Scientist: A loop phenylalanine is the lone aromatic residue at this site on the target, a eukaryotic MIP18 family-like domain-containing protein. The target reads: MTLQNENPTVYETSTSTRVPRAHEEDESMPDAFDAEEIFDLIRNINDPEHPLTLEQLNVTQLRLISVDDDQSSITVRFTPTIPHCSMATLIGLCIRVRLLRSLPPRFKVTVMVTEGTHNSEAAVNKQLNDKERVAAALENNALSSVVNQCLSSAVVV

The starting minibinder, 67 residues long, reads: RSLARRQHEERREVYLREAEITLELLRIYRKRYSEAEAERKEALAREAITLAKAGDLAGVRRVFRQI

Predicted structure:
């Protein structure tokens, strides 16, 4: 019996630097958050198991992000590389922590697995959106250290 | 208008918070860099904090690109 080598698919990433838009440079103009800015915040988070970013693994994608600044609502879906990925909750937690640190506190941030892409979709989504459980998990030093390590490439260049 | 001014102040607070967290993470993960590189990155993060406090959001974005 021959075992297959498991190599994740690596996807093409955008190499262009985000060009500042005029309203970002002018305080007299509205400067609402949009999906592109949210994607820029999370695209460089490192996967916990691979030396690759969430964008490179196609775990996060621009089209999976919905932003409604007027209602202070952000929904981010992410797609685990395999349906039984044991790291799905950790990936979602990294996204949540990154956004909580980088967005105004008025935003209600919902982080969910892309529908039909994980065997434990409902359980993962419930864990990621239970604020008391998320807060308790982050009090664990080992878990928060792993989260900060995954985030270090997205925050620190 | 007051909407644009509120959104500007909101972004100033976010950029200040990001700069402060960036500085803290640079200190935690200092060993990933040479001493000179770590000092350069920390100095840029401190400059970003100063620019954010002054409301110079374009300056914060420029400095962040250099880190």
């Amino acid at each position: 019996m021959t075992l297959q080598n498991e190599n994740p698919t690596v996807y093409e990433t955008s190499t262009s630097t985000r060009v500042p838009r005029a309203h970002e440079e002018d305080e007299s103009m509205p400067d609402a958050f949009d999906a592109e800015e949210i994607f820029d915040l999370i695209r460089n988070i490192n996967d916990p198991e691979h030396p690759l970013t969430l964008e490179q693994l196609n775990v996060t994608q621009l089209r999976l992000i919905s932003v409604d600044d007027d209602q202070s609502s952000i929904t981010v879906r992410f797609t685990p590389t395999i349906p039984h990925c044991s790291m799905a909750t950790l990936i979602g937690l990294c996204i949540r922590v990154r956004l909580l640190r980088s967005l105004p506190p008025r935003f209600k941030v919902t982080v969910m697995v892309t529908e039909g892409t994980h065997n434990s979709e409902a359980a993962v989504n419930k864990q990621l959106n239970d604020k008391e459980r998320v807060a308790a998990a982050l009090e664990n030093n080992a878990l928060s250290s792993v989260v900060n390590q995954c985030l270090s490439s997205a925050v620190v260049v | 208008r007051s909407l644009a001014r509120r959104q500007h102040e909101e972004r100033r607070e976010v950029y200040l918070r990001e700069a402060e967290i960036t500085l803290e993470l640079l200190r935690i993960y200092r060993k990933r860099y040479s001493e000179a590189e770590a000092e350069r990155k920390e100095a840029l993060a401190r400059e970003a904090i100063t620019l954010a406090k002054a409301g110079d959001l374009a300056g914060v974005r420029r400095v962040f690109r250099q880190i």

Colleague: All the structures and binding effects here come from computed models, not measurements. At the start, the binder's first helix supplies most of the interface, from E10 and R11, which pair with target charges, to Y29, which lies against target N148 and S152.

Scientist: Predict the consequence of Y33R for target engagement.

Colleague: Probably weaker engagement. Binder Y33, in the loop after the first helix, rests against target V156. With arginine there is no reliable bound model, though a charged side chain plausibly suits that valine less than a ring does.

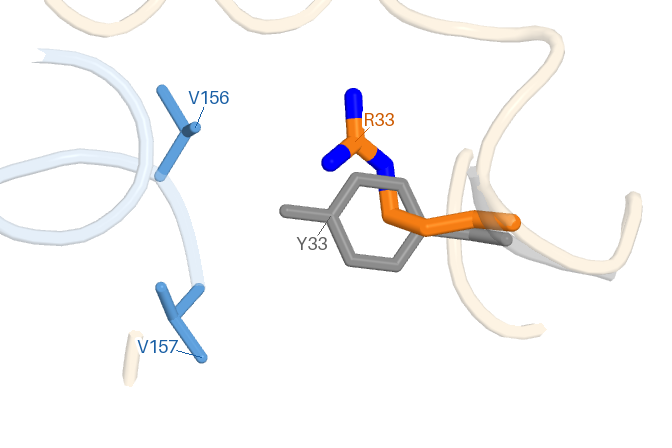
Y33R near target V156 and V157, with the old side chain gray, the new one orange and target residues blue. The close-ups each come from a single predicted structure, whose polar contacts are dashed; only those that persist from model to model count as bonds in the text.

Scientist: Any binding penalty from A19G?

Colleague: None predicted, and no bonus either. Neither residue at this first-helix position consistently touches the target. Binder E10 loses its packing against target R106 without evident cost, and the parent keeps alanine.

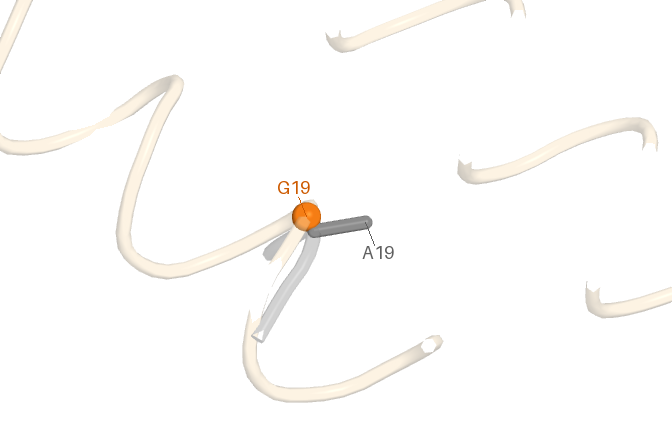
A19G, with no target residue close enough to draw.

Scientist: Is Y29L likely to make the binder stickier?

Colleague: No, likely far less sticky. Besides covering target N148 and S152, the tyrosine hydrogen-bonds to the backbone of Q149. The leucine variant cannot be placed with confidence, suggesting that this parent depends on the ring, its hydroxyl or both.

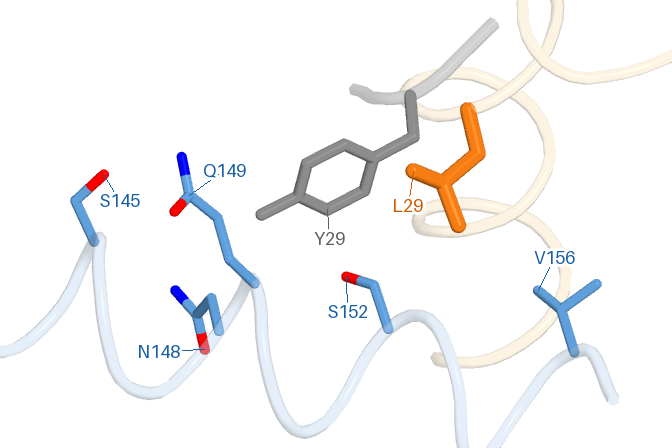
Y29L near target N148, Q149 and S152.

Scientist: Rate E18Y as a modification to binding.

Colleague: Neutral, most likely. Midway along the first helix, binder E18 forms a salt bridge with target R98. Tyrosine instead hydrogen-bonds to target E37 and meets L41 and S102. The binder shifts, losing contacts near its N-terminus and gaining others farther along. These may cancel out, and the parent stands.

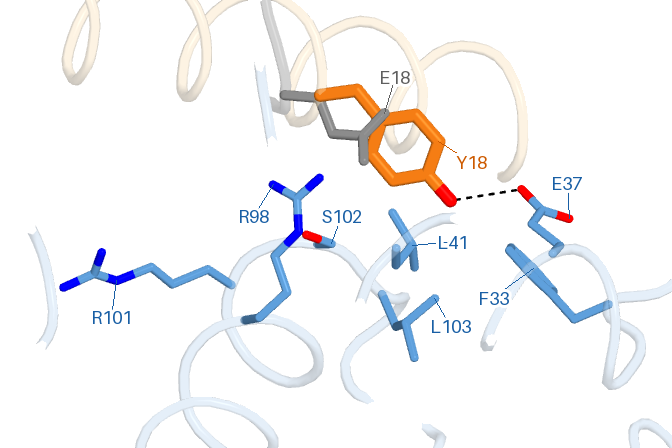
E18Y among target E37, L41, R98 and S102.

Scientist: Which direction does binding move with E10Y/Y29S?

Colleague: Sharply downward, by prediction. In the parent, E10 touches target P104 and pairs with R106. This variant removes both that charge and the ring at binder position 29, and yields no trustworthy bound arrangement. Neither replacement can be blamed alone.

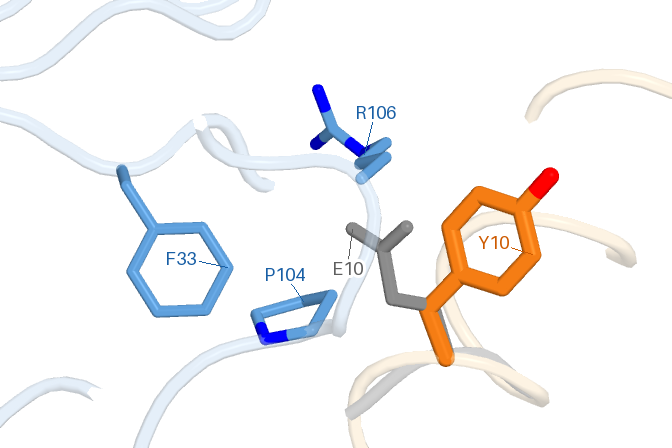
E10Y, laid onto the parent's pose, near target F33, P104 and R106.

Scientist: What should T22I do to target engagement?

Colleague: Probably strengthen it, so this variant becomes the parent. In the first helix, T22 grazes target V155 and V156, and isoleucine only brushes V156. Binder Y29 gains a hydrogen bond to target N148. A nonpolar side chain may suit the valines, but such light contact hardly explains the gain.

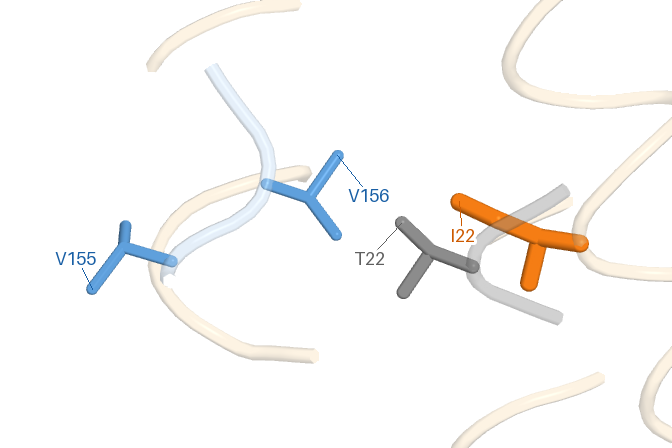
T22I beside target V155 and V156.

Scientist: Does R17Q/A58I carry a binding penalty?

Colleague: Yes, a predicted penalty. The parent's R17 hydrogen-bonds to the target backbone at L100 and L103, whereas glutamine bonds at R101. In the third helix, A58 skims target E25, and isoleucine meets it more fully. Binder H8 and Y29 also lose hydrogen bonds. Arginine's reach may matter, but the variant does not separate the replacements.

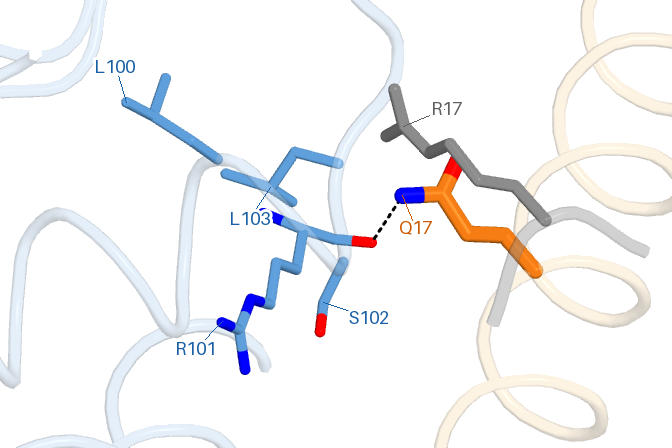
R17Q near target L100, R101 and L103.

Scientist: Would E18R make the binder stickier?

Colleague: Yes, likely stickier. In this parent, E18 touches and hydrogen-bonds to target S102. Arginine forms a salt bridge with target E37, bonds to the S102 backbone and lies against L41, S102 and V157. Its long stem and positive tip seem to suit this partly greasy, partly acidic patch. Although binder A4 loses its contacts, E18R carries forward.

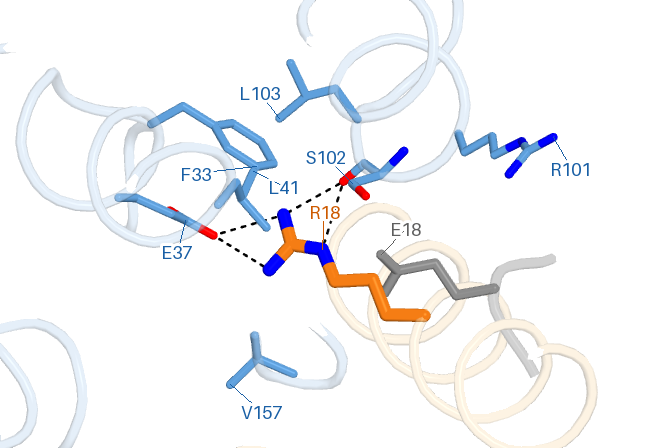
E18R among target E37, L41, S102 and V157.

Scientist: How would you rate Y29L on this parent?

Colleague: Neutral, most likely. Tyrosine here hydrogen-bonds to the target backbone at S145 and Q149 and covers N148, Q149 and S152. Leucine retains only S152, while binder L25 picks up target N148. The same replacement is very costly in the starting design, so T22I and E18R may reduce the dependence on this position. Tyrosine stays.

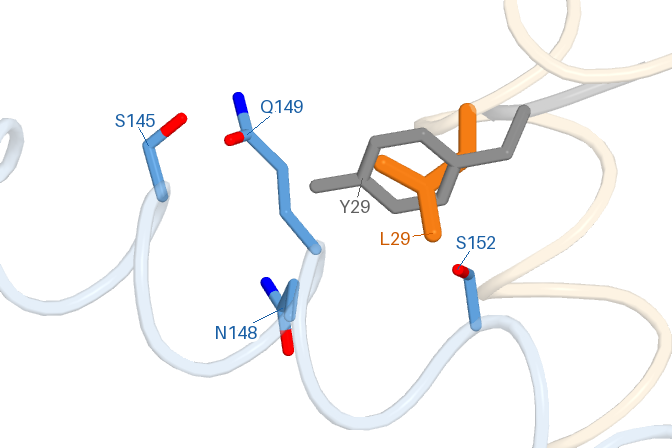
Y29L near target S145, N148, Q149 and S152.

Scientist: Which way does binding go with R18L in the binder?

Colleague: Steeply downward, in the prediction. Leucine still touches target L41, S102 and V157, but loses the E37 salt bridge and the S102 backbone bond. That points to arginine's charged tip as the valuable part, consistent with tyrosine's uncharged bond to E37 bringing no gain earlier.

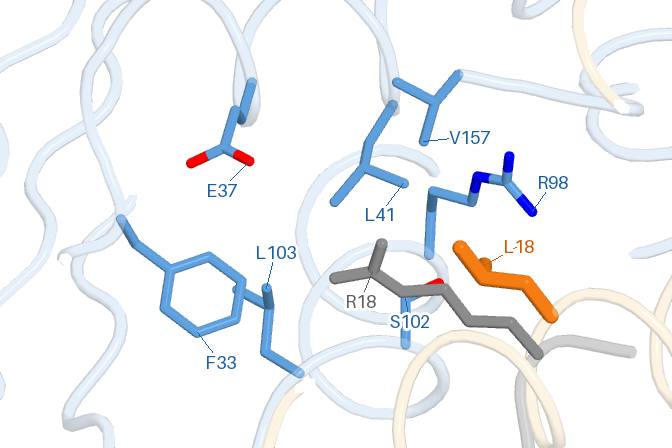
R18L among target E37, L41, S102 and V157.

Scientist: Predict how L25M/Y29F affects engagement.

Colleague: Probably stronger engagement, and both replacements join the parent. Late in the first helix, L25 touches target V155, whereas methionine reaches N148 and L151. Phenylalanine keeps the ring contacts with target N148, Q149 and S152 but gives up tyrosine's hydrogen bonds. Flexible methionine may fit this target helix better, though this variant alone cannot assign credit.

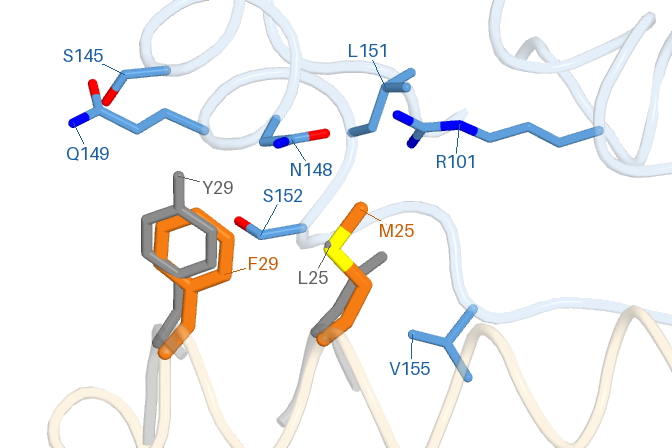
L25M/Y29F near target N148, Q149, L151, S152 and V155.

Scientist: Any penalty from F29Y?

Colleague: None expected, nor any bonus. The restored hydroxyl bonds to the backbone of target Q149, and the ring contacts persist. The hydroxyl thus seems dispensable here, which suggests that L25M supplies the preceding gain. The parent keeps F29.

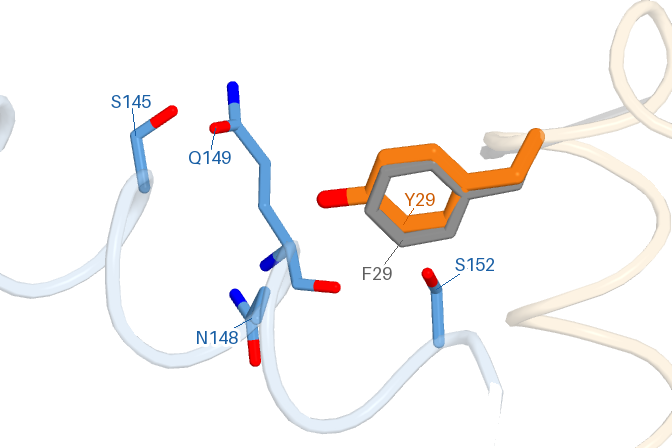
F29Y near target N148, Q149 and S152.

Scientist: Is the binder likely to be stickier with I67T?

Colleague: No, likely unchanged. The binder's last residue has no consistent target contact as isoleucine, while threonine touches target V156. Binder R32 and Y33 also gain hydrogen bonds to the target backbone. The contacts do not explain why this brings no benefit, and I67 stays.

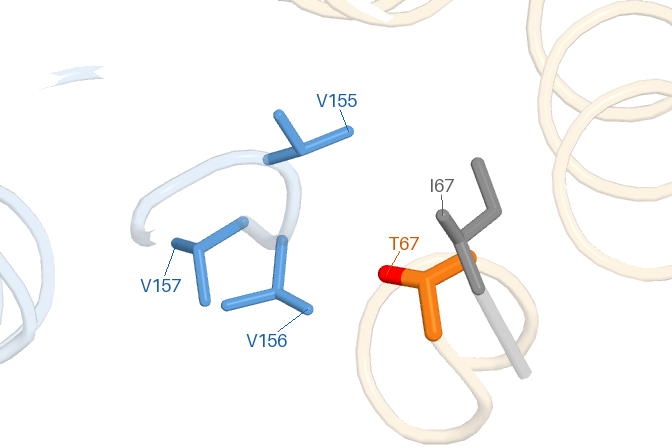
I67T near target V155, V156 and V157.

Scientist: Rate D56N for its effect on binding.

Colleague: Most likely neutral. This binder loop position has no lasting contact with the target as either residue, so its charge probably matters little. The parent is unchanged.

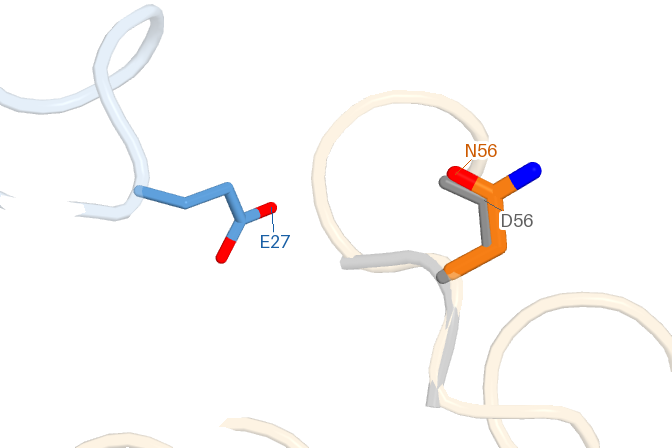
D56N with target E27.

Scientist: Where does binding move with E10D?

Colleague: Nowhere; the prediction stays flat. The shorter aspartate no longer packs against target R106, but keeps the salt bridge to it and still touches P104. Charge seems to count more than length here. E10 remains.

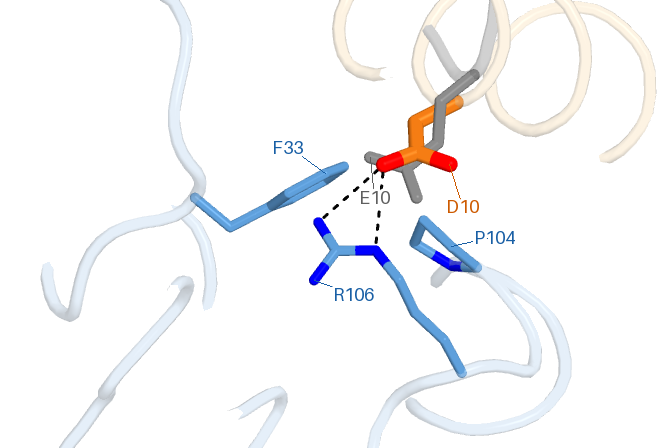
E10D near target F33, P104 and R106.

Scientist: What consequence do you predict for I21E?

Colleague: Probably stronger engagement, and it is kept. In the first helix, I21 leans against target R101. Glutamate preserves that contact, adds V155 and forms salt bridges with target R98 and R101. An acid plausibly complements these arginines as isoleucine cannot. Binder I22 and L26 also settle against target V156.

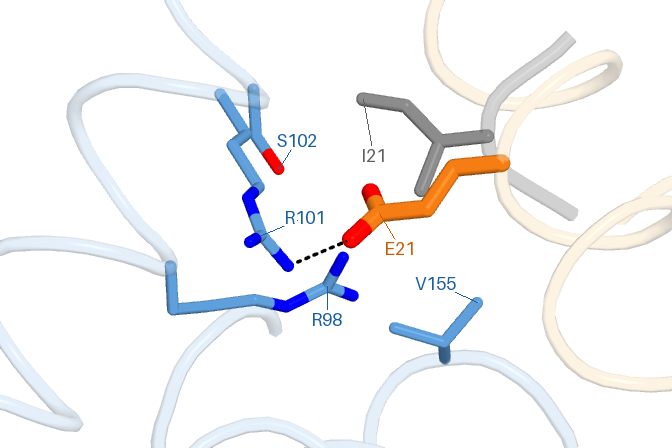
I21E among target R98, R101 and V155.

Scientist: Which design comes out best overall?

Colleague: The one carrying E18R/I21E/T22I/L25M/Y29F, predicted to bind far better than the start, with a confidently modelled interface. It reads: RSLARRQHEERREVYLRRAEEILEMLRIFRKRYSEAEAERKEALAREAITLAKAGDLAGVRRVFRQI

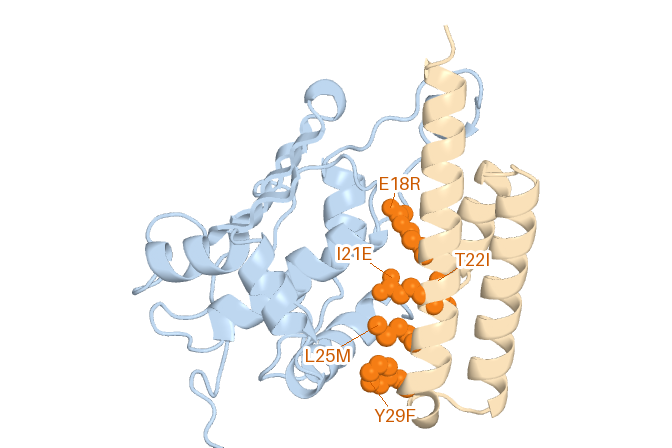
The final complex, with the target pale blue, the binder pale orange and side chains that differ from the start as orange spheres.

Scientist: So what does this target want from a binder?

Colleague: The predictions favor a helix that matches the target's charges. That means an acid at binder position 10 for target R106, arginine at 18 for target E37, and glutamate at 21 for target R98 and R101. Binder R11, never varied, pairs with target D31 and E37 and lies against the lone aromatic, F33.

Farther along, they favor nonpolar and aromatic side chains: isoleucine at 22 and tyrosine at 33 beside target V156, with methionine at 25 and a ring at 29 against target N148 and S152. They argue against leucine at 18, arginine at 33, and the combinations R17Q/A58I and E10Y/Y29S. Losing the ring at 29 looks tolerable only once the rest of the interface offers more support.